The target was a galectin from Anopheles.

Target sequence: MAQLPVYNPPSPFLGQLPSGLGLYRKITIRGRMTHDMFNINLQVGPNVDPRDNSALHISIRPREGLIVRNTYQFQSWGVEERFGGCPVQKRSYFDVSITVKPDSYGIAVNGCHFCDFNHRMPYASVRFIHTGPGAQIDAIITE

Starting minibinder sequence: MSINYDSEEAAELMIEWLREYRKKLKKAKAAGKDPKALRLHFTDEILDKKMKQAKELLAYFRSQ

The predicted pose of the binder on its target:
Amino acid sequence: MAQLPVYNPPSPFLGQLPSGLGLYRKITIRGRMTHDMFNINLQVGPNVDPRDNSALHISIRPREGLIVRNTYQFQSWGVEERFGGCPVQKRSYFDVSITVKPDSYGIAVNGCHFCDFNHRMPYASVRFIHTGPGAQIDAIITE
Amino acid sequence: MSINYDSEEAAELMIEWLREYRKKLKKAKAAGKDPKALRLHFTDEILDKKMKQAKELLAYFRSQ
Repeated sequence: MAQLPVYNPPSPFLGQLPSGLGLYRKITIRGRMTHDMFNINLQVGPNVDPRDNSALHISIRPREGLIVRNTYQFQSWGVEERFGGCPVQKRSYFDVSITVKPDSYGIAVNGCHFCDFNHRMPYASVRFIHTGPGAQIDAIITE
Repeated sequence: MSINYDSEEAAELMIEWLREYRKKLKKAKAAGKDPKALRLHFTDEILDKKMKQAKELLAYFRSQ
């Protein structure tokens, strides 16, 4: 099980967050879209089929003009948040940063604040990040 | 050392978090405040459902 930071990891990638998520911790994912969809999941456990509970699911969909945010809990998707458009272009480089705030995840895309996603489950329970497929990943960094 | 926190601990954290959420919701309502202004978007019905699910999951893991 790989730990962060990682550089040029395979896609899809599963990484461990050994300290878990703490208040004001930040995860940055940098890559380039190779397909029409690329997903980032902050998960309680390592499984993807069926997927373990995900406190934050981000789905980048340039063709649809969307970045979808949701949770996956008890083998069920929550209510999608779709507002804000998609600042990531088709087949283009992107930088997504996720900051843990007291009441939300602060999500920035390509250096600009994109949205806040209210917590729907405790961030303290997150132990894993799963990304892809659909992008060639340059780096996944925690700070 | 990598610690892979099992689903039992995750279920316990979820239950604790839901209890705190309900306390905040009750406090906001008693103060006459709109819960949504405090980022408290879950209704009591949703909280009841999530609590039931979390308790069932915890019981499952403790029986393993």

All structures here, and every verdict on whether a substitution helped or hurt binding, were computed rather than measured.

## Step 1: Positions 4, 39 and 50

The first step changed the binder's N to I at position 4, R to D at 39 and K to N at 50. N4 had no steady target contact, while R39 hydrogen-bonded to target N118 and K50 to target Q73. The modelled interface deteriorated sharply, and the binder could not be placed reliably. No single substitution could be blamed.

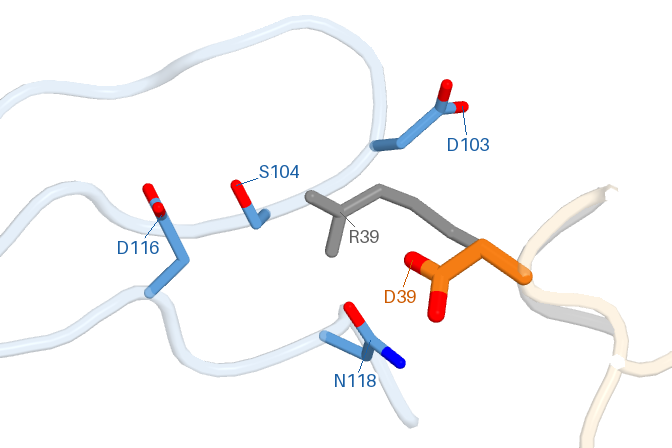
R to D at position 39, overlaid on the earlier pose near target D103, D116 and N118, with the old side chain gray, the new one orange and target residues blue. Only one of the repeated predictions is pictured each time, with dashes for its possible hydrogen bonds; the text follows the consensus of the predictions, so the two can differ.

## Step 2: Position 17

W to M at position 17 replaced a first-helix residue that lay against target H119, R120, M121 and P122. The modelled interface deteriorated badly, leaving no trustworthy pose. Slender, flexible methionine probably could not cover this stretch as tryptophan's broad ring had.

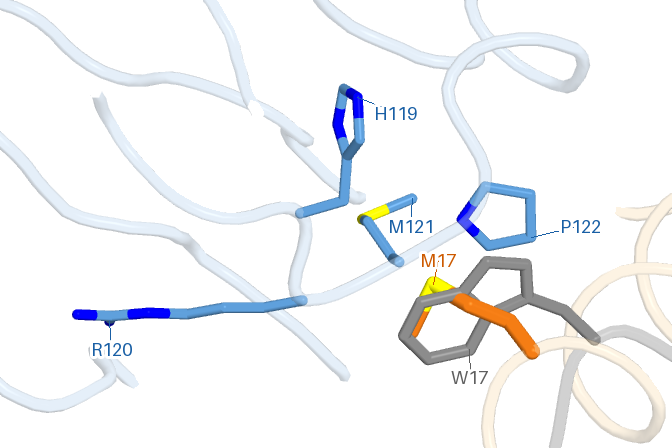
W to M at position 17, beside target H119 through P122.

## Step 3: Positions 17, 39 and 53

W to L at position 17 came with R to N at 39 and Q to M at 53. The old residues touched the target's H119 to P122 stretch, N118 and F74, respectively. A large deterioration of the modelled interface followed, with no dependable pose. Given step 2, losing tryptophan was a plausible contributor.

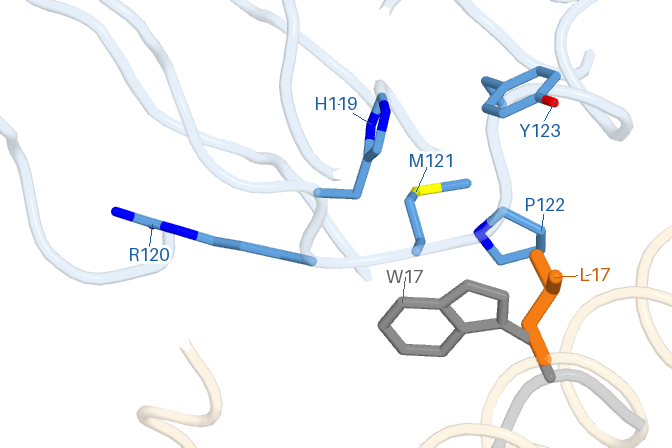
W to L at position 17, overlaid on the earlier pose beside target H119 through Y123.

## Step 4: Position 13

L to E at position 13 exchanged a leucine resting on target A124 and S125. The modelled interface deteriorated, and the binder's placement became uncertain. A charged group may have been costly to shield from water there.

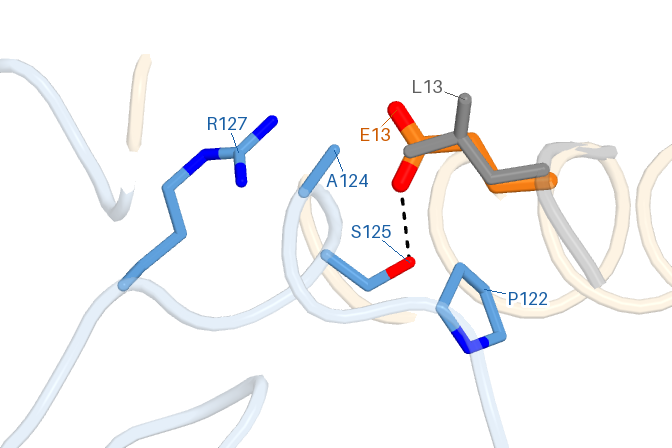
L to E at position 13, near target P122, A124, S125 and R127.

## Step 5: Position 7

S to K at position 7 altered a first-helix residue with no lasting target contact. The modelled interface improved greatly, and this variant replaced the start as the running best. The lysine had no steady partner either, so direct contacts did not explain the gain.

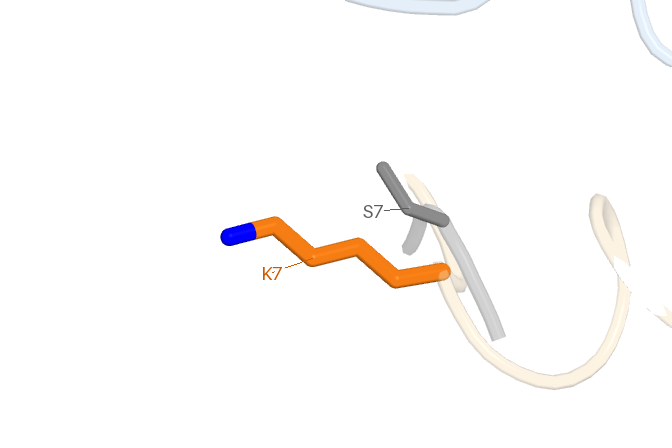
S to K at position 7, with no target residue close enough to draw.

## Step 6: Position 13

Next came L to F at position 13, where the leucine now touched target S125. The modelled interface deteriorated. Phenylalanine reached target P122, A124 and S125, the pose shifted, and binder R39 gained a hydrogen bond to target N118. The bulkier ring may have made its extra contacts at the expense of the overall fit.

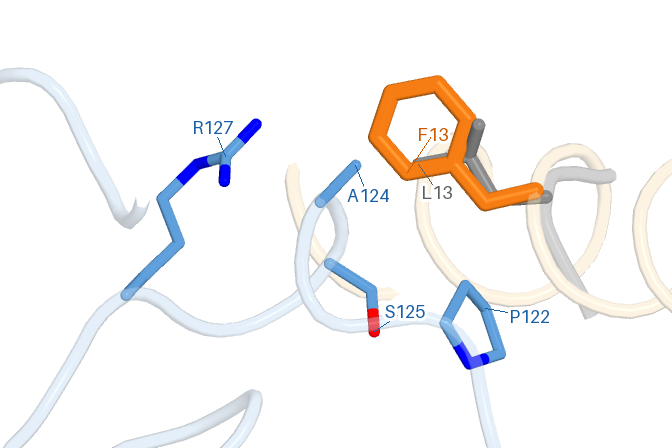
L to F at position 13, near target P122, A124, S125 and R127.

## Step 7: Position 17

W to Q at position 17 replaced the ring lying across target H119 through P122. The modelled interface deteriorated severely, and no reliable pose emerged. Polar glutamine had fared like nonpolar methionine, suggesting that the site depended on tryptophan's size and flat shape.

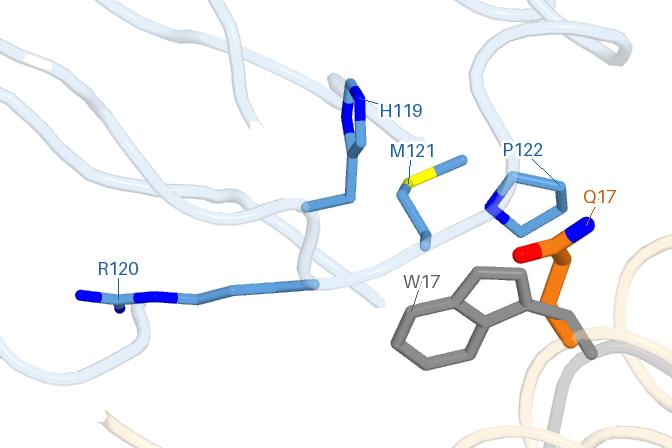
W to Q at position 17, overlaid on the earlier pose beside target H119 through P122.

## Step 8: Positions 5, 13 and 14

This step combined Y to F at position 5, L to E at 13 and M to G at 14. Y5 had touched target V44, G45, P46 and F128, L13 had met target S125, and M14 had rested on target F74, M121 and P122.

The modelled interface deteriorated steeply, with no convincing placement. Glycine removes side-chain packing and tends to loosen helices, and glutamate at 13 had already hurt alone, but the three effects could not be separated.

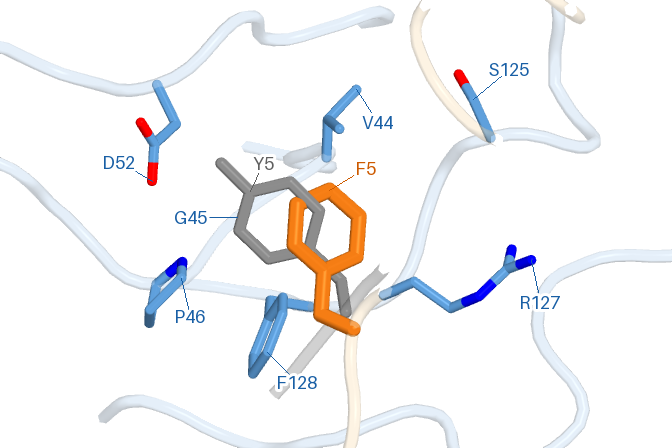
Y to F at position 5, overlaid on the earlier pose near target V44, G45, P46 and F128.

## Step 9: Position 6

D to I at position 6 swapped an aspartate that had no regular partner on the target. The modelled interface improved markedly, and I6 joined K7 in the running best.

The isoleucine lay against target R127, probably using the nonpolar part of the arginine's side chain. Binder K7 also gained a salt bridge to target D52, while binder A10 and L13 picked up target V44 and P122, respectively. The first helix seemed to have settled more snugly.

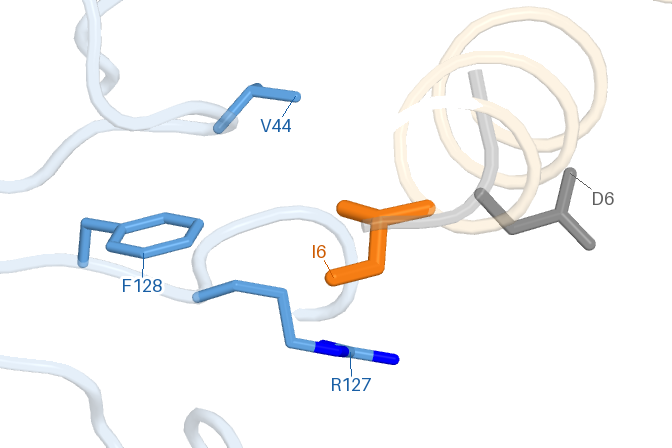
D to I at position 6, near target V44, R127 and F128.

## Step 10: Position 39

R to N at position 39 shortened a loop residue that leaned on target N118. The modelled interface was essentially unchanged, and the substitution was not kept. Asparagine still touched N118, which suggested that arginine was dispensable, although binder L13 lost its packing with target P122, as did binder K50 with target F74.

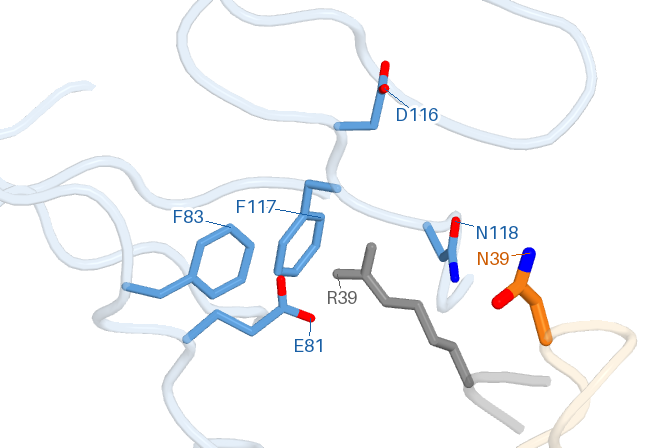
R to N at position 39, near target D116, F117 and N118.

## Step 11: Positions 7, 42 and 53

K to N at position 7 was joined by F to Y at 42 and Q to W at 53. K7 had paired with target D52, F42 had touched target R120, and Q53 had met target F74. The modelled interface deteriorated.

Y42 kept its packing and added hydrogen bonds to target Q73 and the R120 backbone, and W53 stayed on F74. However, the salt bridge vanished, and binder I3, I6 and L13 lost contacts. Those first-helix losses may have outweighed the new bonds.

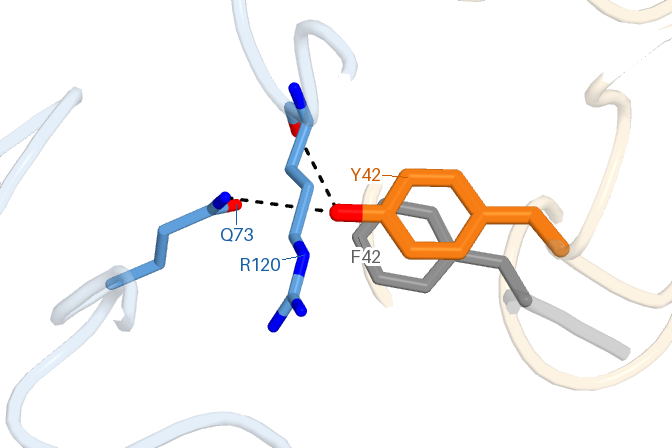
F to Y at position 42, beside target Q73 and R120.

## Step 12: Position 8

E to I at position 8 replaced a glutamate with no stable target contact. The modelled interface held level, so the running best stood. Isoleucine also found no partner, which probably explained why the chemistry mattered little.

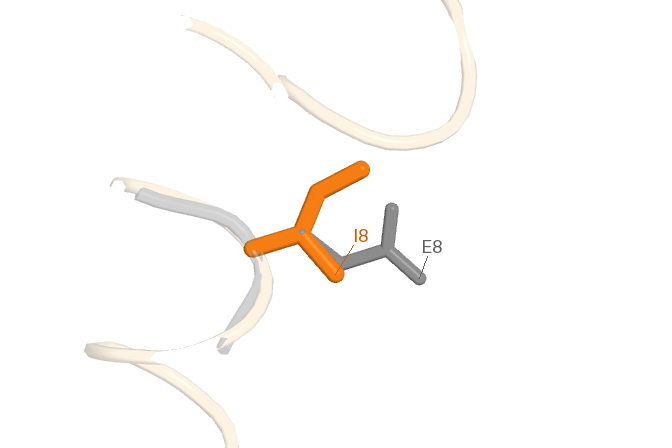
E to I at position 8, with no target residue near enough to show.

## Step 13: Positions 6, 50 and 54

The substitutions were I to K at position 6, K to R at 50 and A to G at 54. I6 had rested on target R127. In the second helix, K50 had hydrogen-bonded to target Q73 and touched target F74, which A54 only grazed. The modelled interface deteriorated heavily.

K6 made no steady contact, R50 kept only F74, and G54 still just brushed it. Binder I3 and K7 lost their partners too. Repulsion between K6 and target R127 was one possible cause, alongside the missing hydrogen bond and a more flexible helix.

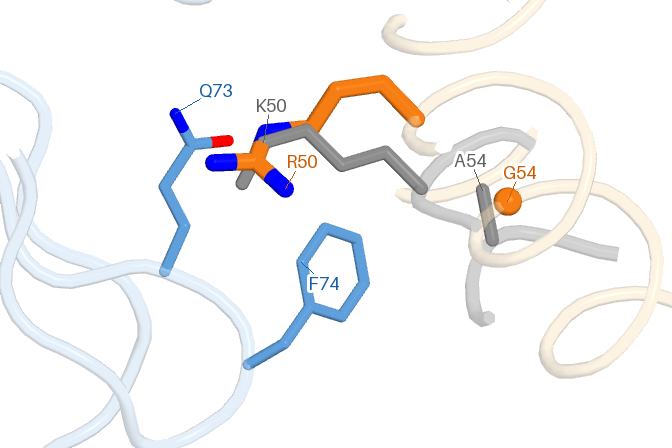
K to R at position 50 and A to G at position 54, near target Q73 and F74.

## Step 14: Position 10

A to L at position 10 enlarged a residue sitting against target V44. The result was a large deterioration in the modelled interface. Leucine touched target S125 instead, while binder I3 left target P46 and F128, and binder I6 left target R127. The extra bulk probably wedged that end of the helix away.

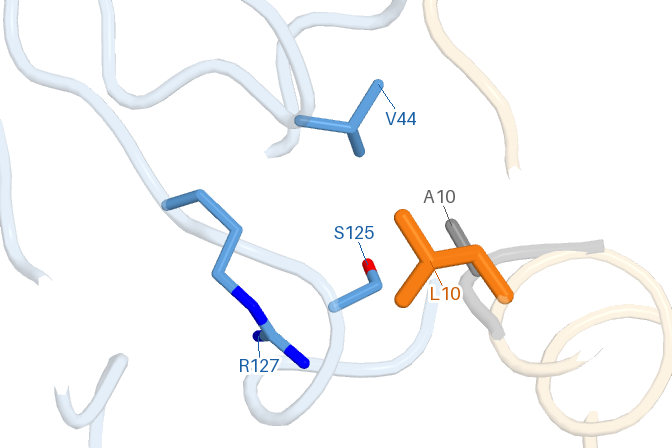
A to L at position 10, near target V44, S125 and R127.

## Step 15: Position 9

E to H at position 9 replaced a glutamate that formed a salt bridge with target R127. The modelled interface stayed about the same, and E9 was retained. Histidine made no lasting contact, so the bridge apparently added little, as is common for charge pairs exposed to water.

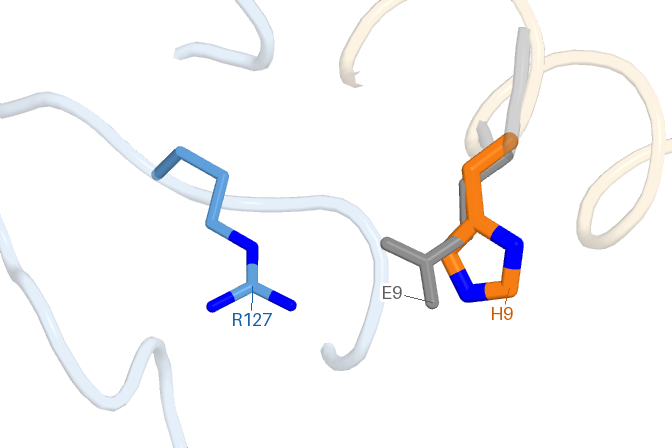
E to H at position 9, beside target R127.

## Step 16: Positions 8, 39 and 61

E to I at position 8 and R to N at 39 were combined with F to L at 61, in the second helix. Of the old residues, only R39 steadily touched the target, at N118. The modelled interface improved, and all three entered the running best.

N39 only skimmed target D103 and N118, I8 and L61 had no steady partners, and binder K50 lost its packing with target F74. These contacts did not explain the gain. The first two substitutions had been neutral separately, so either L61 or the combination could have been responsible.

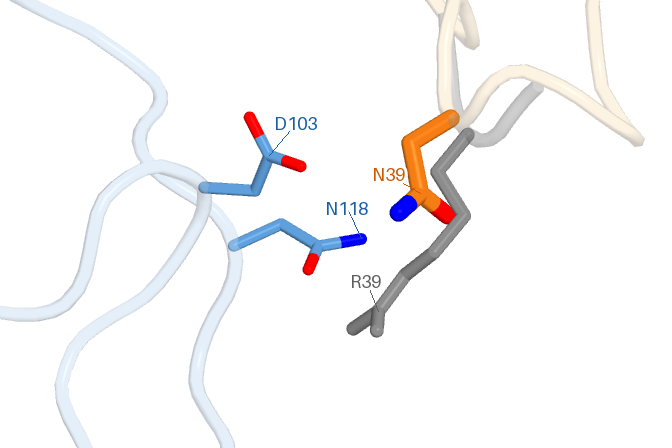
R to N at position 39, with the old binder overlaid on the new pose near target D103 and N118.

## Step 17: Position 3

I to V at position 3 trimmed a side chain touching target P46 and F128. The modelled interface showed little change, and isoleucine stayed. Valine kept only P46, suggesting that a smaller nonpolar residue was sufficient.

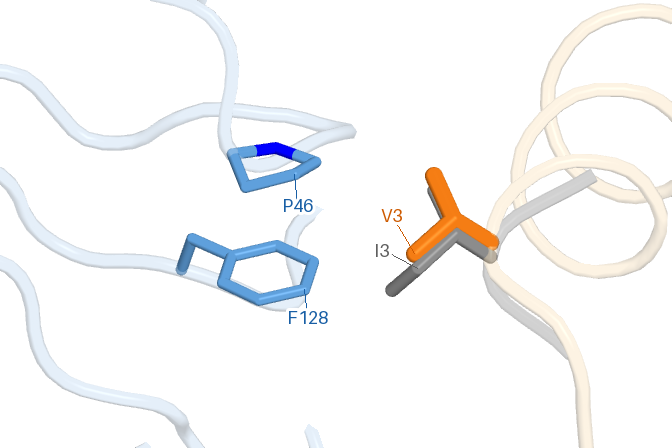
I to V at position 3, beside target P46 and F128.

## What this target wants

The best design overall came from step 16, with a modelled interface greatly improved over the start. It carried S to K at position 7, D to I at 6, E to I at 8, R to N at 39 and F to L at 61.

Final sequence: MSINYIKIEAAELMIEWLREYRKKLKKAKAAGKDPKALNLHFTDEILDKKMKQAKELLAYLRSQ

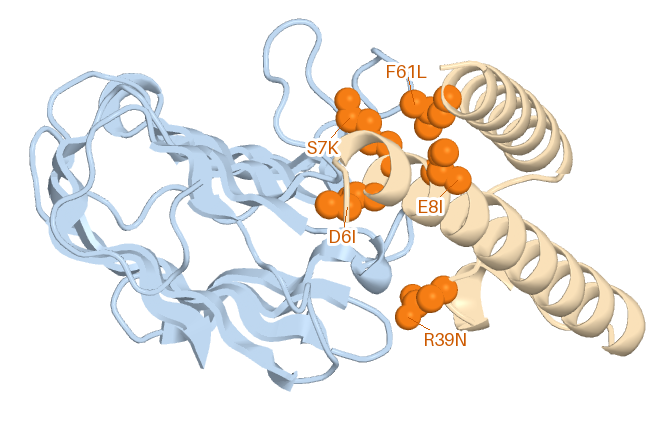
The final complex, with the target pale blue, the binder pale orange and side chains that differ from the start as orange spheres.

The predictions favor a closely seated first helix. Its clearest needs are tryptophan at 17 across target H119 through P122, a small residue such as alanine at 10 against target V44, and a nonpolar one such as isoleucine at 6 on target R127. Leucine suits position 13, beside target A124 and S125. Lysine is favored at 7, where it can pair with target D52, although its benefit appeared before that bridge did.

Around this core, isoleucine or valine at 3 meets target P46. Binder M14, Q53 and L57 gather on target F74, binder F42 rests on target R120, and binder K50 hydrogen-bonds to target Q73. None of those five was changed alone, so their preferences are less certain. Positions 8, 9 and 39 tolerated the single substitutions tried.

The predictions argue against shrinking position 17, enlarging position 10, or putting an acidic or bulky aromatic residue at 13. They also disfavor adding contacts at the cost of unseating the first helix.